Researcher: The target is a NUDIX domain-containing protein from Streptomyces: MPTPPHPRTASAPFEQDPAAPPRTGPGYRPLTEVVLLALRSDGRVALVRRAGCPDQGQLALVGGRLEPAEWLDEAACRQASHALGIQVDVQDIELSGLLHYRSEQGAGRLCTVFATQHWSGEPRNAAPLKHSEVVWADPGGPPADCRPLTHAVLNQYVAGTLYGALAMPAAG

The starting minibinder is: MRRITLFFFLYFKVKKLLKEKNADDESWELFKKAQELQKEAWEIKDKEERFEVRQKAEKYLIEILERLKKS

Modelled complex:
């Protein structure tokens, strides 16, 4: 059982130094992405084959960047609608994991991984300019032509790991 | 505050632990109950009821974790 909090004194060690100048400029802001594991009742996950560069012909999970003025779960639902043409209620979204990946040069992305098994509408290729097909794959044995990030997310999912940190190679 | 469940995270974590620890039949029966409740949620139209059923499935997975900590 957690202990109740204690009142703090004025000299707590993590207090800001009032004499220090304020920090100027924006801090580091990694890109925030969402990924959605849309899981069919047989346990297979929806993948989309990229039609354009970069990574043309590789399989990706449904996902994309967080936009202003939306919550992470809402972004996952939007991506499902755009990629597959399905409607997912935020109440049917589950949290599967968090993946922070970055290059050694410091560019990185914070990727929240969600899962769902409930939606309305029939999954289809709803973004034919971005994707050439929808593929239903076993997350424990996905096709070899998945993007490295897709492999990492699926490995995390089947391993039951909540948090993952991954260095990306500097392949440019 | 929006409610969220962790069924899919817990599902694989628990399944792996059940295998690694050669868990007893009672623990596997609880796992089967959690699987059946998650499958039943597919057929529930009311989203509040569906969420409650998924929470119940999640609770069975948590109970298994508690049993495995004792063994």
């Amino acid at each position: 059982m957690p202990t109740p909090p204690h009142p703090r004194t004025a000299s707590a060690p993590f207090e800001q130094d009032p004499a220090a100048p304020p920090r100027t400029g924006p801090g580091y802001r990694p890109l925030t992405e969402v990924v959605l594991l849309a899981l069919r009742s047989d346990g297979r996950v929806a993948l989309v084959r990229r039609a354009g560069c970069p990574d043309q012909g590789q399989l990706a999970l449904v996902g994309g960047r967080l936009e202003p003025a939306e919550w992470l779960d809402e972004a996952a639902c939007r991506q499902a609608s755009h990629a597959l043409g399905i409607q997912v209620d935020v109440q049917d979204i589950e949290l599967s994991g968090l993946l922070h990946y970055r290059s050694e040069q410091g560019a990185g992305r914070l990727c929240t991984v969600f899962a769902t098994q409930h939606w309305s509408g029939e999954p289809r290729n709803a973004a034919p300019l971005k994707h050439s097909e929808v593929v239903w794959a076993d997350p424990g044995g996905p096709p070899a032509d998945c993007r490295p990030l897709t492999h990492a997310v699926l490995n995390q999912y089947v391993a039951g790991t909540l948090y993952g940190a991954l260095a990306m190679p500097a392949a440019g | 505050m929006r409610r969220i469940t962790l069924f899919f995270f817990l599902y694989f974590k628990v399944k792996k632990l059940l295998k690694e620890k050669n868990a007893d039949d009672e623990s596997w029966e609880l796992f089967k109950k959690a699987q059946e409740l998650q499958k039943e949620a597919w057929e529930i139209k009311d989203k509040e009821e569906r969420f409650e059923v998924r929470q119940k499935a999640e609770k069975y997975l948590i109970e298994i974790l508690e049993r495995l900590k004792k063994s």

Modeller: All structures and outcomes here are computed, not measured.

Researcher: Does the design with F7L, F9L and R50Q bind less or more avidly than the start, our reference?

Modeller: Far less avidly, by prediction, with no reliable pose. In the reference, binder Phe7's backbone hydrogen-bonds to target Glu94, Phe9 covers the target's Gly160–Leu162 loop, and Arg50 pairs with target Asp92. Any of the changes could be responsible.

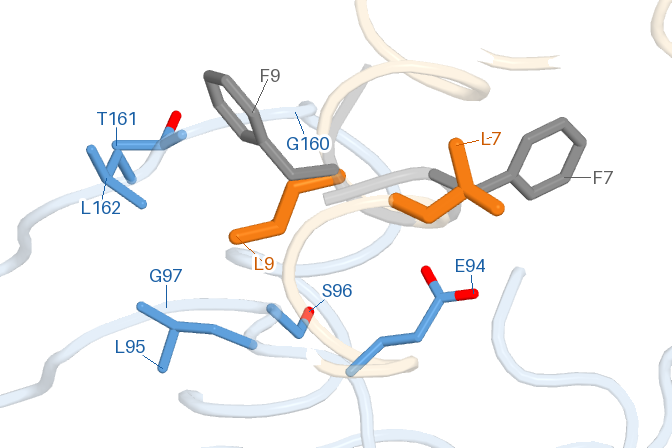
F7L and F9L overlaid on the reference pose near target Glu94 and Leu162, with old side chains gray, new ones orange and target residues blue. Only one of the repeated predictions is pictured each time, with dashes for its possible hydrogen bonds; the text goes by what most predictions agree on, which may be fewer bonds.

Researcher: Are R2A, Q38N and W42Y beneficial?

Modeller: Yes, they are predicted to help, and this becomes the reference. Binder Tyr42 keeps tryptophan's packing and adds hydrogen bonds to the target backbone at Leu39 and Arg40. Asn38 hydrogen-bonds to target Gln117, which glutamine only grazed. The pose shifts, and Arg2's salt bridge to target Asp73 goes, but the new bonds may outweigh that.

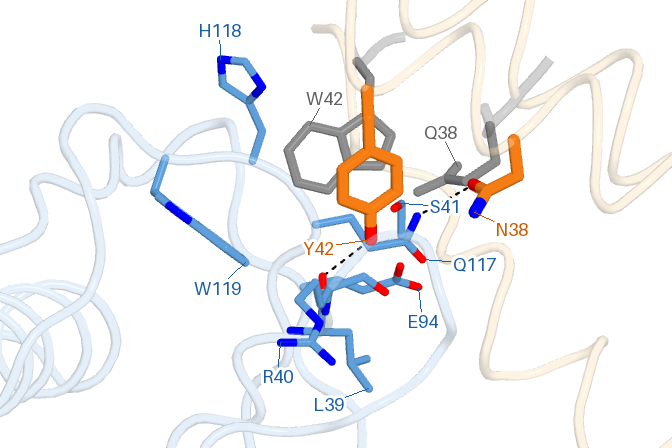
W42Y and Q38N near target Leu39, Arg40 and Gln117.

Researcher: Are F9G and Y11K bad news for binding?

Modeller: Yes, very bad in the prediction, with no dependable placement. Binder Tyr11 has no steady contact, whereas Phe9 rests on target Tyr157, Gly160 and Leu162. Glycine plausibly removes that packing and loosens the first helix, though its effect isn't isolated.

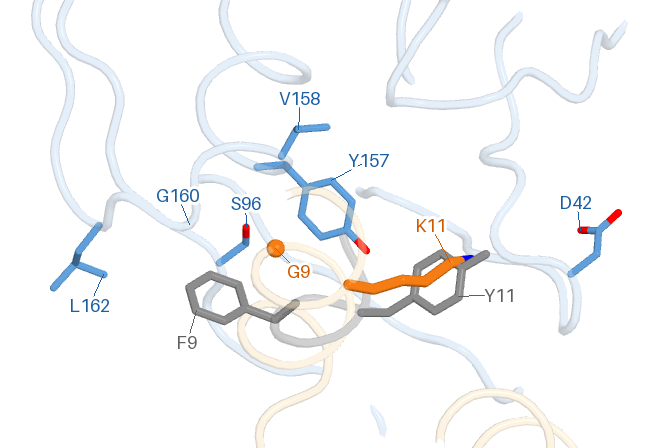
F9G and Y11K with target Tyr157, Gly160 and Leu162.

Researcher: Where does L6N stand against the reference?

Modeller: Ahead in predicted binding, so it is kept. In the binder's opening loop, leucine only brushes target Glu94, while asparagine hydrogen-bonds to Glu94 and Tyr157. An amide seems to suit these polar neighbours. Binder Arg54 also gains a salt bridge to target Glu94.

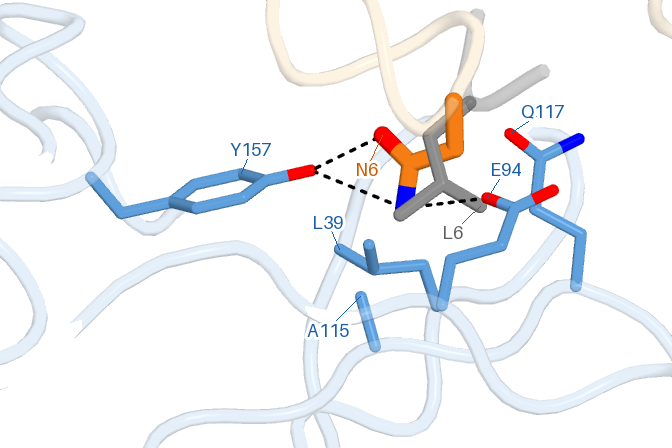
L6N near target Glu94 and Tyr157.

Researcher: Do F7Q and Y42W make a weaker binder?

Modeller: Yes, far weaker as modelled, without a credible pose. Binder Phe7 hardly reaches target Gln117, while Tyr42 bonds to the target backbone. Losing tyrosine's hydroxyl may matter, but F7Q could contribute too.

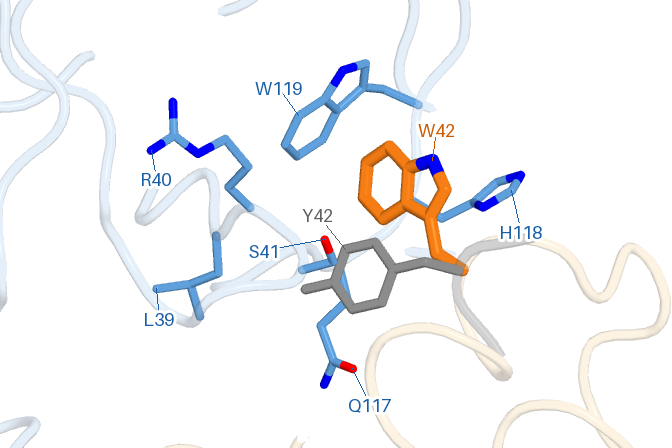
Y42W near target Leu39, Arg40 and Ser41.

Researcher: With F7H, N38M and R54G, is binding less or more avid?

Modeller: Much less avid, the prediction says, and placement is uncertain. The binder gives up the Asn38 amide that bonds to target Gln117 and the Arg54 charge that pairs with target Glu94. Glycine may also destabilize the third helix. These effects can't be separated from F7H.

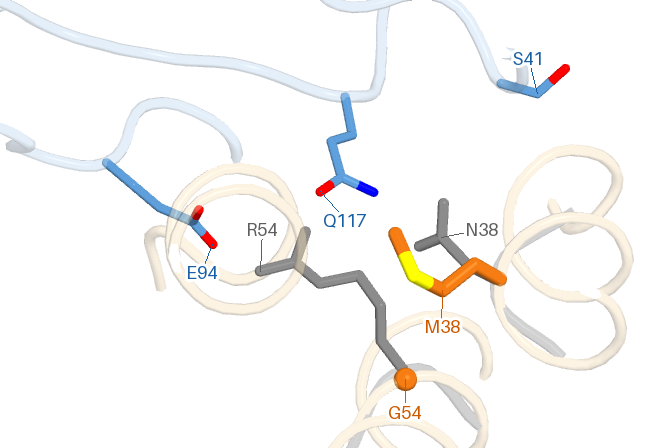
R54G and N38M overlaid on the reference pose near target Glu94 and Gln117.

Researcher: Can T5V, N6L and F8W be regarded as beneficial?

Modeller: No, they are predicted to be detrimental. Binder position 5 stays marginal, and Trp8 reaches target Ser41 and Asp42 but leaves Tyr157. Leu6 trades asparagine's hydrogen bonds for packing on target Ala115 and Gln117. Binder Asn38 and Arg54 lose their polar links too, which the added packing apparently can't repay.

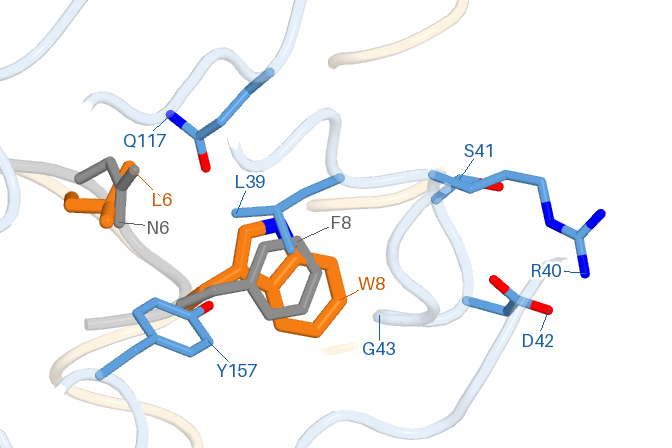
F8W and N6L near target Leu39, Gln117 and Tyr157.

Researcher: Is Y42F bad news?

Modeller: Yes, predicted binding falls sharply, and no trustworthy pose emerges. This removes only the hydroxyl of binder Tyr42, suggesting that its hydrogen bonds to the backbone of target Leu39 and Arg40 anchor this pose.

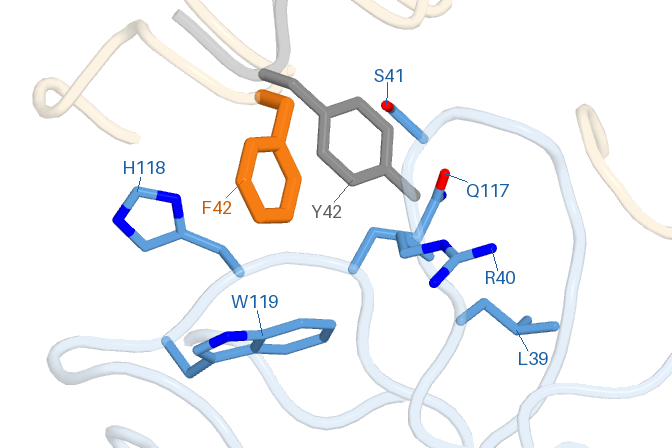
Y42F near target Leu39, Arg40 and Gln117.

Researcher: Where does the design with K39L and R54F stand?

Modeller: Level with the reference in modelled binding, so neither change is kept. Binder Leu39 rests on target Ser41, which lysine only skimmed. Phe54 retains contact with target Gln117 but forfeits the Glu94 salt bridge. Gains and losses may cancel.

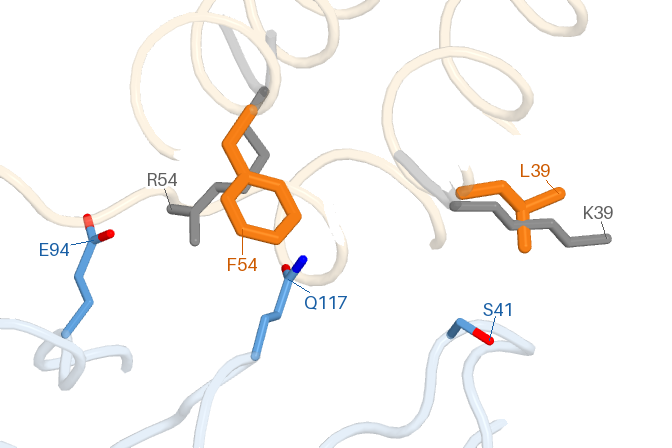
R54F and K39L near target Ser41, Glu94 and Gln117.

Researcher: Do F9M and K47R weaken binding?

Modeller: No, it is predicted to be stronger, and both carry forward. Binder Met9 keeps phenylalanine's contacts with target Ser96, Tyr157 and Gly160, though not Leu162. Arg47 preserves lysine's salt bridges to target Asp89 and Asp92 and adds packing on Gln91. Either methionine's flexibility or arginine's reach could help.

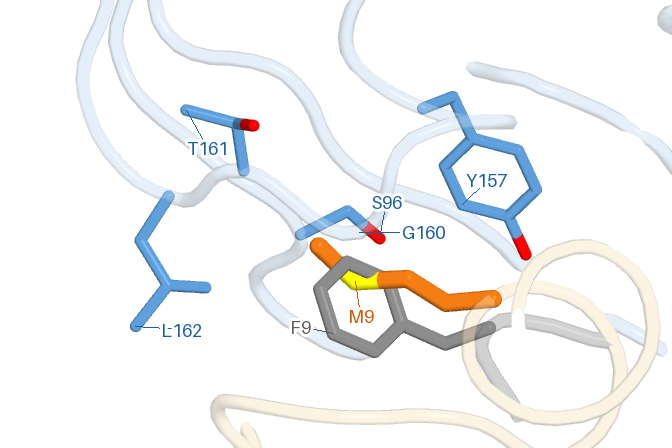
F9M near target Ser96, Tyr157 and Gly160.

Researcher: Do I4Q and T5S give less or more avid binding?

Modeller: About equally avid, as computed, so the reference stays. Binder Gln4 hydrogen-bonds to the backbone of target Leu95, which isoleucine merely grazed, while position 5 remains peripheral. A bond from a loop may gain little over bonding to water.

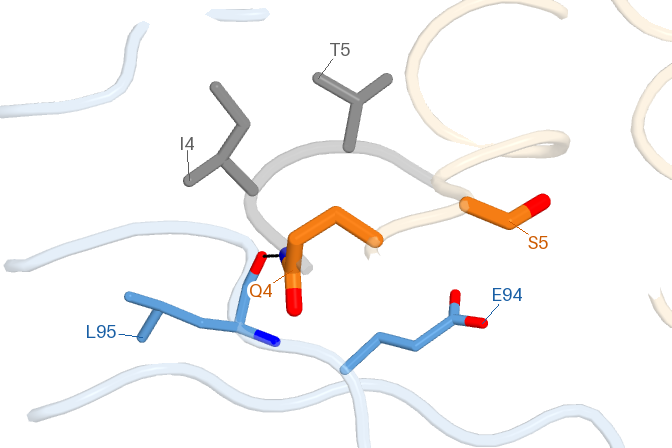
I4Q and T5S near target Glu94 and Leu95, with the old binder overlaid on the new pose.

Researcher: Do I4Q, F8W and L18M benefit engagement?

Modeller: No, together they are predicted to be inconsequential, and aren't kept. Binder Gln4 again bonds to target Leu95, and Trp8 adds target Ser41 and Asp42 to phenylalanine's contacts. Position 18 makes no lasting contact either way. Lost polar links from binder Asn38 and Arg54 may offset the gains.

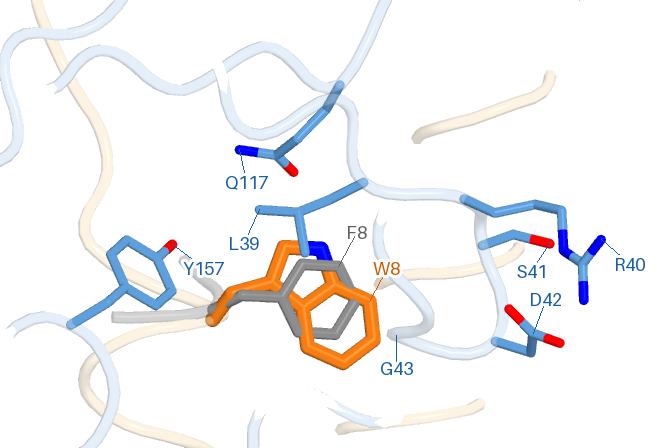
F8W near target Ser41, Asp42 and Tyr157.

Researcher: Are A2L and F8D bad news?

Modeller: Yes, very bad for predicted binding. Binder Phe8 sits against target Leu39, Gly43, Gln117 and Tyr157. Aspartate bonds to Gln117 but loses much of that packing and brings a negative charge near target Glu94. That probably outweighs Leu2's new contacts with target Ile93, Leu95 and Phe114.

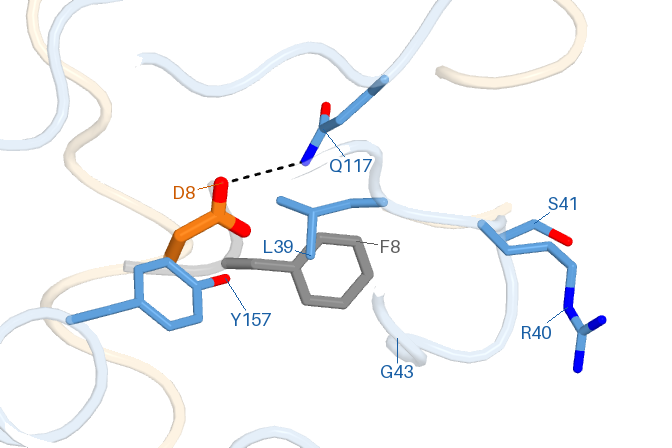
F8D near target Leu39, Gln117 and Tyr157.

Researcher: Where do A2I, F8Y and F12S leave the design?

Modeller: Far behind the reference in predicted binding, with no convincing pose. Binder Ala2 has no stable contact to lose, but Phe12 lies on target Pro139, Tyr157 and Val158, which serine is probably too small to cover. Tyrosine's hydroxyl might also fit poorly at binder position 8.

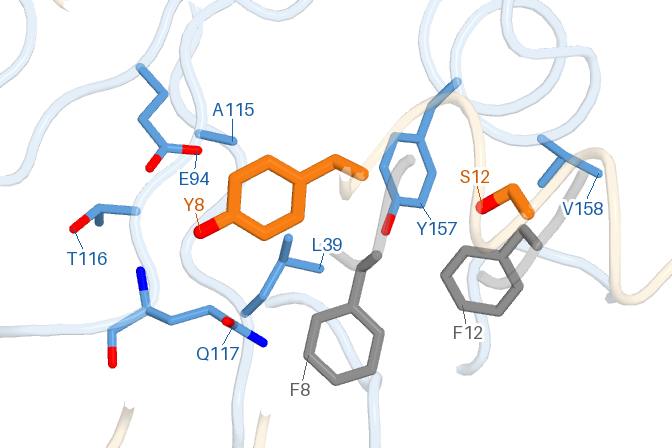
F8Y and F12S near target Leu39, Tyr157 and Val158.

Researcher: Do A2R, I4F and M9F make a weaker binder?

Modeller: Yes, weaker by prediction. Binder Arg2 gains hydrogen bonds to the backbone of target Val90 and Ile93, Phe4 leans on target Glu94, and Phe9 regains target Leu162. The contacts don't explain the decline.

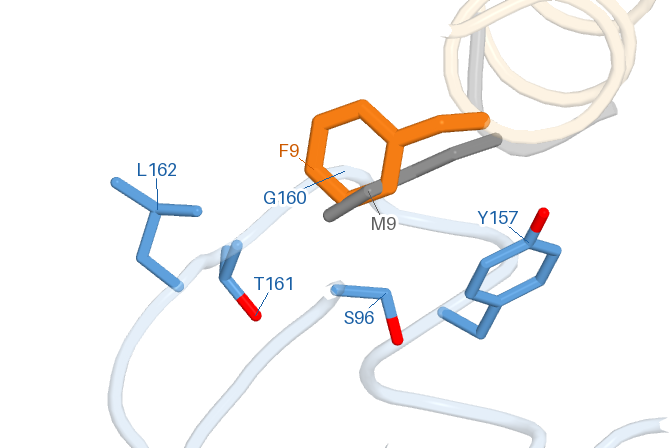
M9F near target Tyr157, Gly160 and Leu162.

Researcher: Which design is best overall?

Modeller: The one carrying R2A, L6N, F9M, Q38N, W42Y and K47R, with a confidently modelled interface and far better predicted binding than the start: MARITNFFMLYFKVKKLLKEKNADDESWELFKKAQELNKEAYEIKDREERFEVRQKAEKYLIEILERLKKS

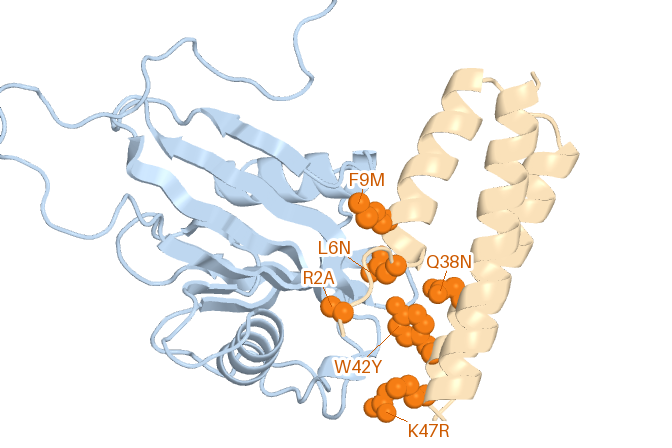
The final complex, with target pale blue, binder pale orange and changed side chains as orange spheres.

Researcher: What does this target want from a binder?

Modeller: The predictions favor hydrophobic side chains around target Tyr157, supplied by binder Phe8, Met9 and Phe12. They also favor well-placed hydrogen bonds: tyrosine at 42 for the target's Leu39–Arg40 backbone, and asparagine at 6 beside target Glu94 and Tyr157. Single changes support both.

With less direct evidence, they favor Asn38 facing target Gln117, and arginines at 47, 50 and 54 facing the target's acidic Asp89, Asp92 and Glu94. They argue against removing Tyr42's hydroxyl and, judging from combined changes, against a negative charge at binder position 8 or very small side chains at 9 and 12.